The target is an LptE family protein from Verrucomicrobiales. The site of interest brings together a loop running through a leucine and a proline, a strand carrying a lysine and an arginine, and the start of a helix with both greasy and polar side chains. The starting design is a 91-residue helical minibinder. All structures and binding effects here are computed, and none has been measured.

Target sequence: MSSCIGYKLGNNKPTNLQRINSVSVPIFKNETLEPRLQTLVTNATVKALQQAGTYRISKPELSDATLFATIKNISRKQLRSTRENVLKTKEIEIIIDVIFSVEENRTGKILDKGTIKGNSTSYLDSNFQLTKRQAIQLAANDLAKKISARISEGF

Starting binder: DDEEEEERYYRKRIREAEEYVEDFEEEVEQAENGELSDEDRALLRELLEEYKEFFREKAARLERQFGKNSSVARRVLRLFRRVVALLRRLQ

In silico complex, binder last:
């Protein structure tokens, strides 16, 4: 008998989600003043869940559960600043906060809920907005991995 | 009471957005000084257009939620206007 059940898809599921085989992921709500976060974080989360393979991602009417999420905050934390040849280079951390819930579609029961933070560390220089856009995408990817790990593997 | 706490939450977000607009102002100055490539100017314009539309919509939403005279709605509307002015400078 396989104590290697971890190789089987879905065997590491949280107990409350064991009966869930399909999940819908409607676009997340964005309570921040940063445009496009809802698209970035939702798309990253769908991709991370698809890569994990634990759940089939489908429309709400065809799924066992729905992952709801609200992006509560995006913040920029200056970690360190450097001075180099009169250029200002800042080491920053981008942090995105999400509150999520997984709701069983048939019953309305909340199967899981919590707060997850995703982050990235970047250097900002003379092209702040280009670099910031990349840093936000990386933070969204990190957040998505953590959401996926939480509901696929119980982390 | 709940409305006042929610309004304070938006004030924190608005201060962060004001910092973002200050970053844009610095980049527009660089463009005016000829310090950005054509590609970077185009990207800057594209980003400013995204913020412009987002602030316009958010200001309208805050007006519905807190009233036209609310501090938070007026401050977001001012962010919208600052972005419009920056786009004009990039022309």

Each mutant is built from the current lead, the best binder so far, and compared with it.

## Mutant 1: Asp23→Glu

The bottom line on Asp23→Glu is improved predicted binding. Asp23, on the binder's first helix, forms a salt bridge with target Arg76 and rests against Phe128. Glutamate keeps both contacts and adds a hydrogen bond to target Gln129, plausibly thanks to its extra reach. This mutant becomes the lead.

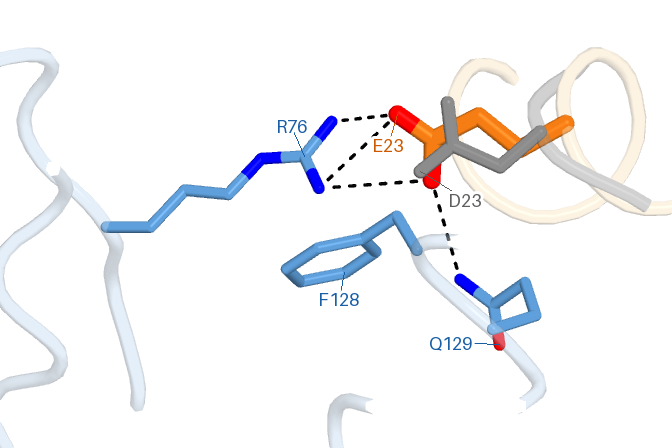
Asp23→Glu beside target Arg76, Phe128 and Gln129, with the old side chain gray, the new one orange and target residues blue. These views use one predicted model apiece and draw its polar contacts as dashes; the discussion ignores those that don't recur across predictions.

## Mutant 2: Leu44→Ile

In silico, the Leu44→Ile mutant's affinity declines relative to the current lead. Leu44, on the second helix, nestles against target Leu130, while isoleucine makes no lasting contact. The two are equally greasy, so branching closer to the backbone probably spoils the fit. Leucine stays.

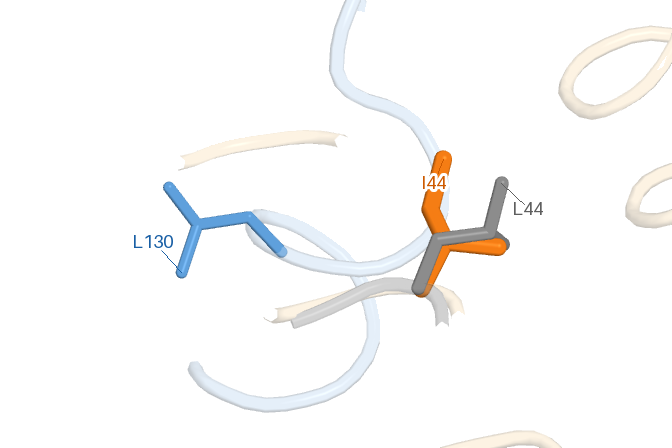
Leu44→Ile near target Leu130.

## Mutant 3: Asp40→Val

Carrying Asp40→Val, the binder is probably much weaker than the current lead. Asp40, on the second helix, only grazes target Leu130, yet with valine the complex cannot be modelled reliably. So faint a contact does not explain the loss, and the replacement is dropped.

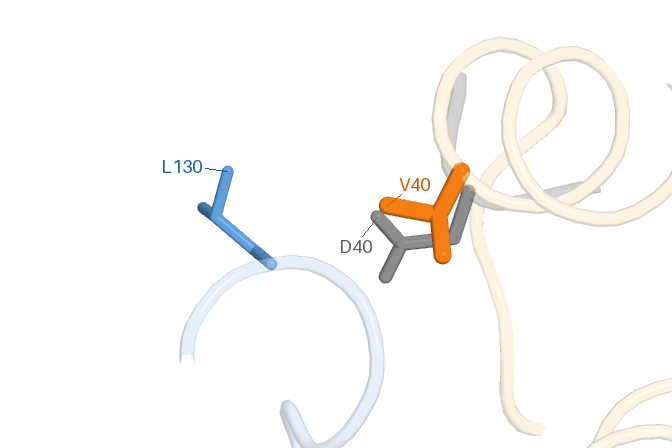
Asp40→Val near target Leu130.

## Mutant 4: Glu27→Asp

Introduce Glu27→Asp and you get a decline in predicted binding. From the first helix, Glu27 lies against target Asn127, Gln129 and Leu130 and hydrogen-bonds to the backbone of Phe128, Gln129 and Leu130. A carboxylate suits the exposed backbone NH groups at the start of a helix. Aspartate keeps the backbone bonds to Phe128 and Gln129 but loses Leu130, apparently falling short. Glutamate stays.

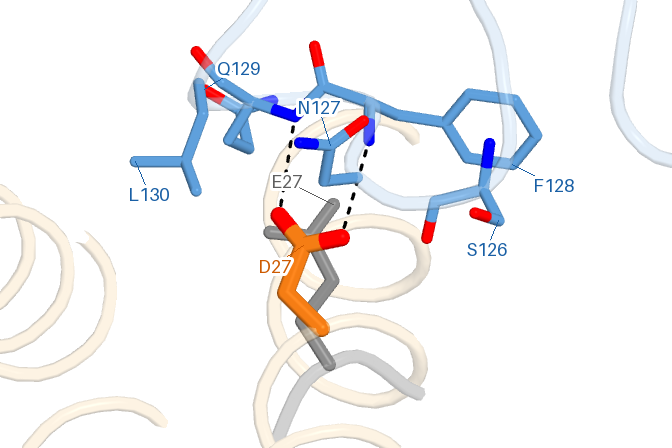
Glu27→Asp beside the target stretch from Ser126 to Leu130.

## Mutant 5: Arg13→Asn

With Arg13→Asn, the binder is predicted to bind far better than the current lead. Arg13, on the first helix, leans on target Leu33 and hydrogen-bonds to the backbone of Lys72. Asparagine gives up Leu33 but keeps that bond, adds others to the target's Glu31 backbone and Asn73, and sits against Thr32.

A compact amide that both donates and accepts hydrogen bonds seems well suited to linking the loop and the strand. The binder's Tyr9 and Tyr10 also gain contacts, suggesting a closer fit. This mutant takes over as lead.

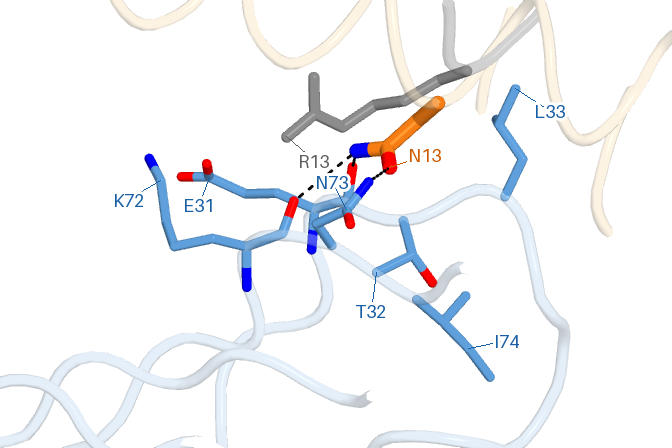
Arg13→Asn among target Glu31, Thr32, Leu33, Lys72, Asn73 and Ile74.

## Mutant 6: Tyr9→Asp

Tyr9→Asp leaves the modelled complex about as stable as before. On the first helix, Tyr9 lies against target Lys72 and Asn73. Aspartate trades that packing for a salt bridge to Lys72, but also approaches the negatively charged target Glu31. The effects may cancel, and the lead keeps tyrosine.

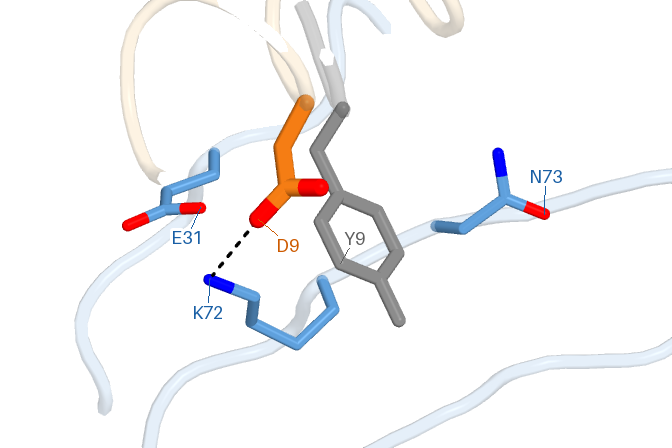
Tyr9→Asp near target Glu31, Lys72 and Asn73.

## Mutant 7: Phe24→Asn

For Phe24→Asn, the bottom line is poorer predicted binding. Phe24, on the first helix, presses against target Gln129. Asparagine hydrogen-bonds to it instead, while the binder's Glu19 and Tyr20 lose touch with target Arg76. The new bond seems a poor substitute for the ring's broad surface, so phenylalanine stays.

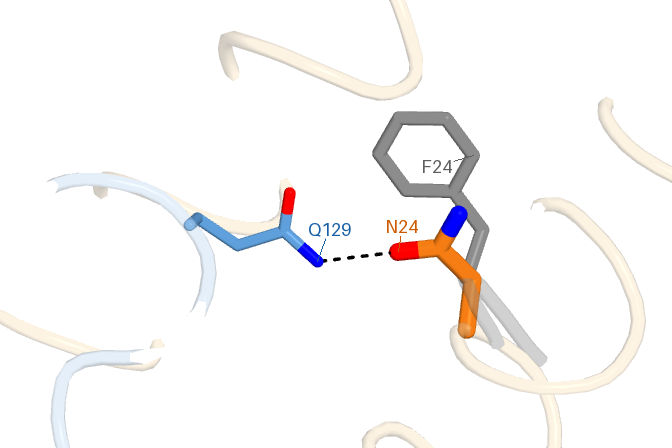
Phe24→Asn beside target Gln129.

## Mutant 8: Tyr9→Arg and Leu36→Ile

In silico, the mutant with Tyr9→Arg and Leu36→Ile is on par with the current lead. Arg9 mirrors the aspartate tried earlier, forming a salt bridge with target Glu31 while lying against the like-charged Lys72. In the binder's loop, Ile36 loses leucine's contact with target Leu130. The separate effects are unknown, and neither replacement is kept.

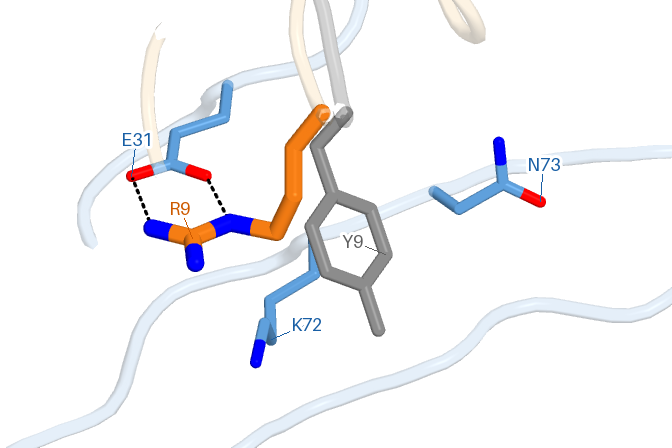
Tyr9→Arg near target Glu31, Lys72 and Asn73.

## Mutant 9: Asp40→Asn

Carrying Asp40→Asn, the binder probably has much the same affinity as the current lead. Asp40, which now rests on target Leu130, gives way to an amide that hydrogen-bonds to target Asn127. The charge therefore looks dispensable, and valine's trouble may have been its greasy, branched shape. The lead is unchanged.

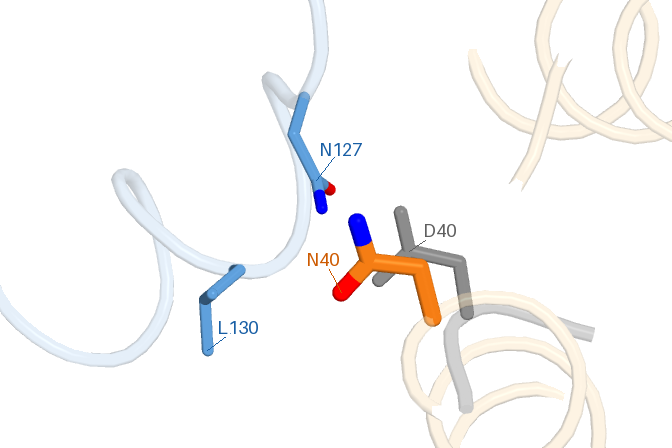
Asp40→Asn near target Asn127 and Leu130.

## Mutant 10: Tyr9→Ile and Glu50→Gln

Introduce Tyr9→Ile with Glu50→Gln and predicted binding hardly shifts. Ile9 still touches target Lys72 but loses Asn73. On the second helix, Gln50 still lies along target Arg36 but gives up glutamate's salt bridges to Arg36 and Arg133. Those bridges may be worth little, although the paired replacement could mask a cost. Neither is adopted.

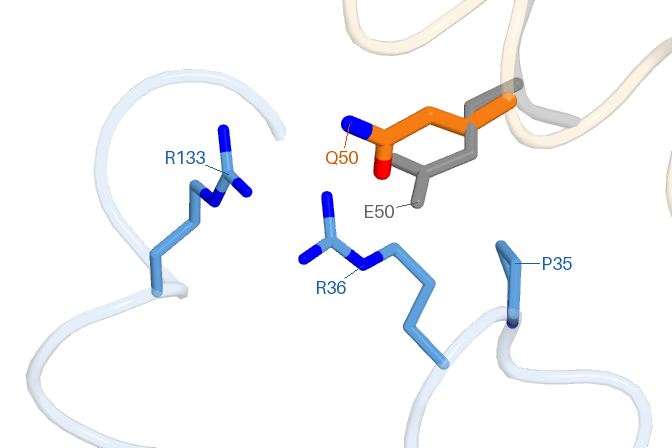
Glu50→Gln near target Pro35, Arg36 and Arg133.

## Mutant 11: Tyr10→Trp and Glu23→Asp

With Tyr10→Trp and Glu23→Asp, the binder is expected to bind like the current lead. On the first helix, Tyr10 touches target Glu31, and the larger tryptophan also covers Thr32 and Leu33. Asp23 keeps the salt bridge to target Arg76 but loses Phe128 and Gln129. Since glutamate was favored here earlier, a gain at position 10 may be offsetting a loss at 23. The pair is set aside.

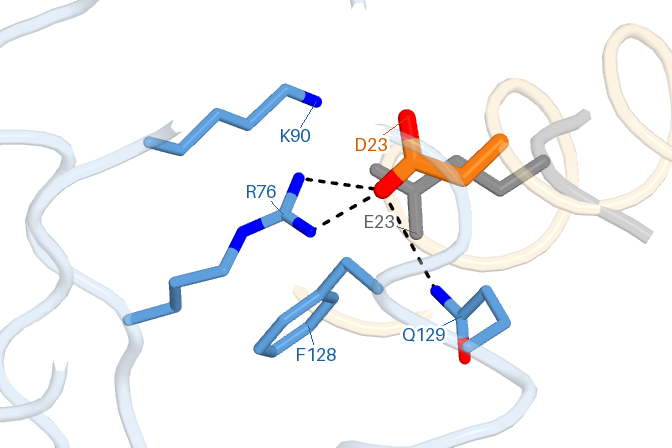
Glu23→Asp near target Arg76, Lys90, Phe128 and Gln129.

## Mutant 12: Tyr51→Asp

Tyr51→Asp severely destabilizes the predicted complex. From the second helix, Tyr51 rests on target Pro35 and hydrogen-bonds to Glu34 and Lys132. With aspartate, no dependable binding arrangement emerges. It likely cannot span that distance, and it would bring a negative charge toward Glu34. Tyrosine stays.

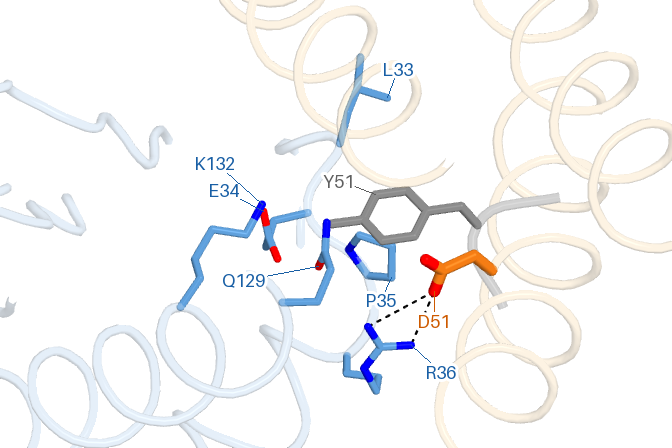
Tyr51→Asp among target Leu33, Glu34, Pro35, Arg36, Gln129 and Lys132.

## Mutant 13: Glu50→Tyr

The bottom line on Glu50→Tyr is much poorer predicted binding. Tyrosine keeps the contact with target Arg36 but loses the salt bridges to Arg36 and Arg133. Glutamine lost those too, in a double mutant that held level, so the ring's bulk is the likelier cause. Contacts also rearrange along the binder's first helix. The lead keeps glutamate.

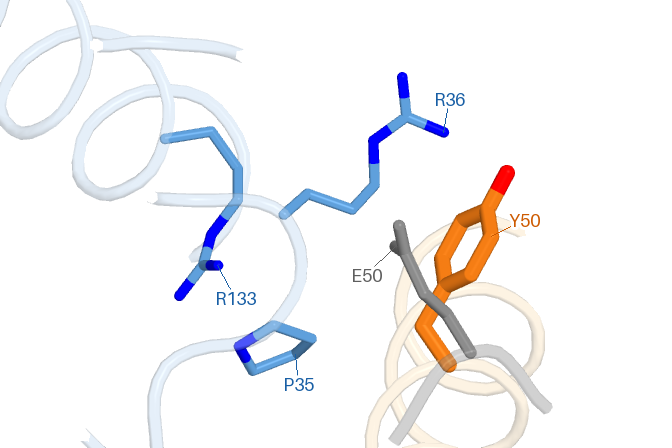
Glu50→Tyr near target Pro35, Arg36 and Arg133.

## Mutant 14: Tyr10→Trp and Phe54→His

In silico, affinity with Tyr10→Trp and Phe54→His improves over the current lead. Trp10 again extends tyrosine's contact from target Glu31 to Thr32 and Leu33. On the second helix, His54 keeps phenylalanine's packing against target Leu33, Glu34 and Pro35, and its polar ring adds a hydrogen bond to the Thr32 backbone. Neither replacement is tested alone, so the credit belongs to the pair, and both enter the lead.

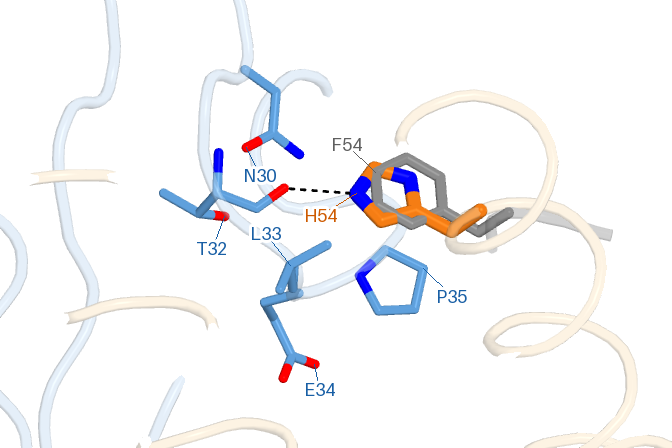
Phe54→His beside target Asn30, Thr32, Leu33, Glu34 and Pro35.

## Mutant 15: Leu43→Ala

Carrying Leu43→Ala, the binder is probably no stronger or weaker than the current lead. Leu43, on the second helix, sits against target Leu130, which alanine only brushes. The binder's other leucines around Leu130 may cover it well enough. The replacement is not kept.

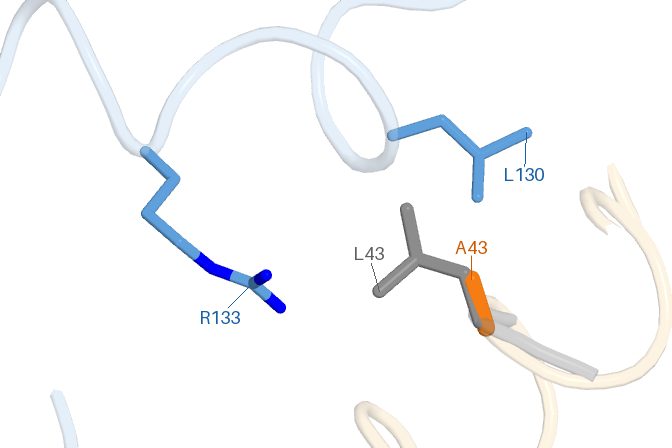
Leu43→Ala near target Leu130 and Arg133.

## Mutant 16: Tyr20→Gln and Arg61→Glu

Introduce Tyr20→Gln with Arg61→Glu and you get no real shift in predicted binding. On the first helix, Gln20 swaps tyrosine's packing against target Arg76 and Gln129 for hydrogen bonds to Gln129 and Lys132. On the second, Glu61 loses arginine's salt bridge to target Glu31 and finds no regular partner. These effects may balance or may each be small. The lead stays as it is.

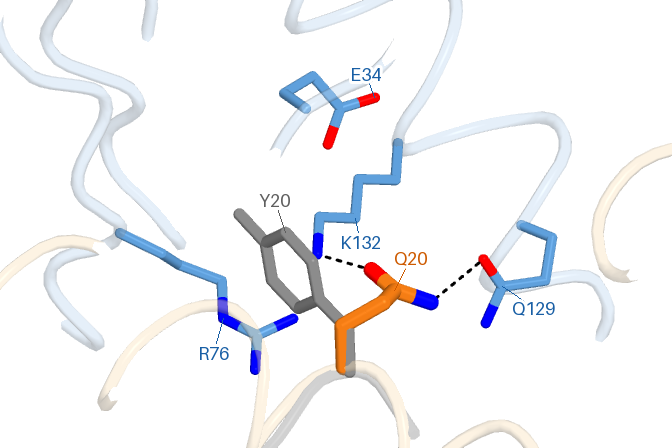
Tyr20→Gln among target Glu34, Arg76, Gln129 and Lys132.

## Mutant 17: Leu47→Ile

With Leu47→Ile, the binder is expected to bind about as well as the current lead. Leu47, on the second helix, touches target Leu130, whereas isoleucine leans on Arg133. Unlike Ile44, it finds another partner, which may explain the tolerance. Leucine is retained.

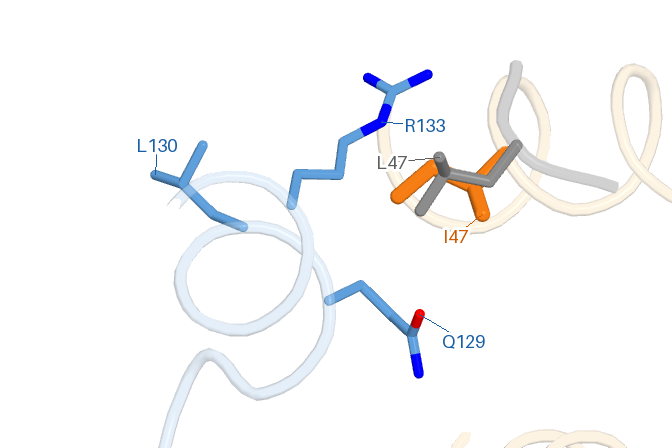
Leu47→Ile near target Gln129, Leu130 and Arg133.

## What the target wants

The best design is mutant 14, which carries Tyr10→Trp, Arg13→Asn, Asp23→Glu and Phe54→His. It is predicted to bind far better than the starting design.

Final binder: DDEEEEERYWRKNIREAEEYVEEFEEEVEQAENGELSDEDRALLRELLEEYKEHFREKAARLERQFGKNSSVARRVLRLFRRVVALLRRLQ

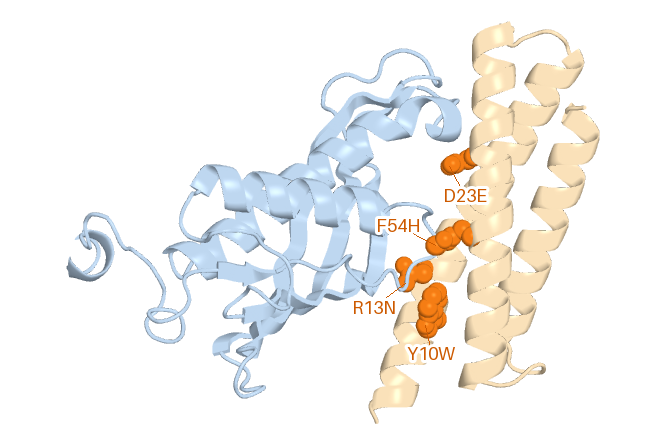
The final complex, with the target pale blue, the binder pale orange and side chains that differ from the start as orange spheres.

The predictions favor a compact amide at binder position 13, linking the target's loop and strand through hydrogen bonds, several of them to backbone. They also favor Trp10 and His54 together against the loop around target Leu33. Position 51 appears to need something like tyrosine, with a ring for target Pro35 and a polar tip for Glu34 and Lys132.

Toward the target's helix, the models prefer glutamate to aspartate at binder positions 23 and 27, a phenylalanine at 24 against target Gln129, and a leucine at 44 against Leu130. Binder positions 9, 43 and 47 look more forgiving, and a charge at 9 brings no clear gain between target Glu31 and Lys72.

Position 40 accepts a small polar residue, and position 50 seems to take glutamate or glutamine. The replacements the predictions argue most strongly against are valine at 40, tyrosine at 50 and aspartate at 51.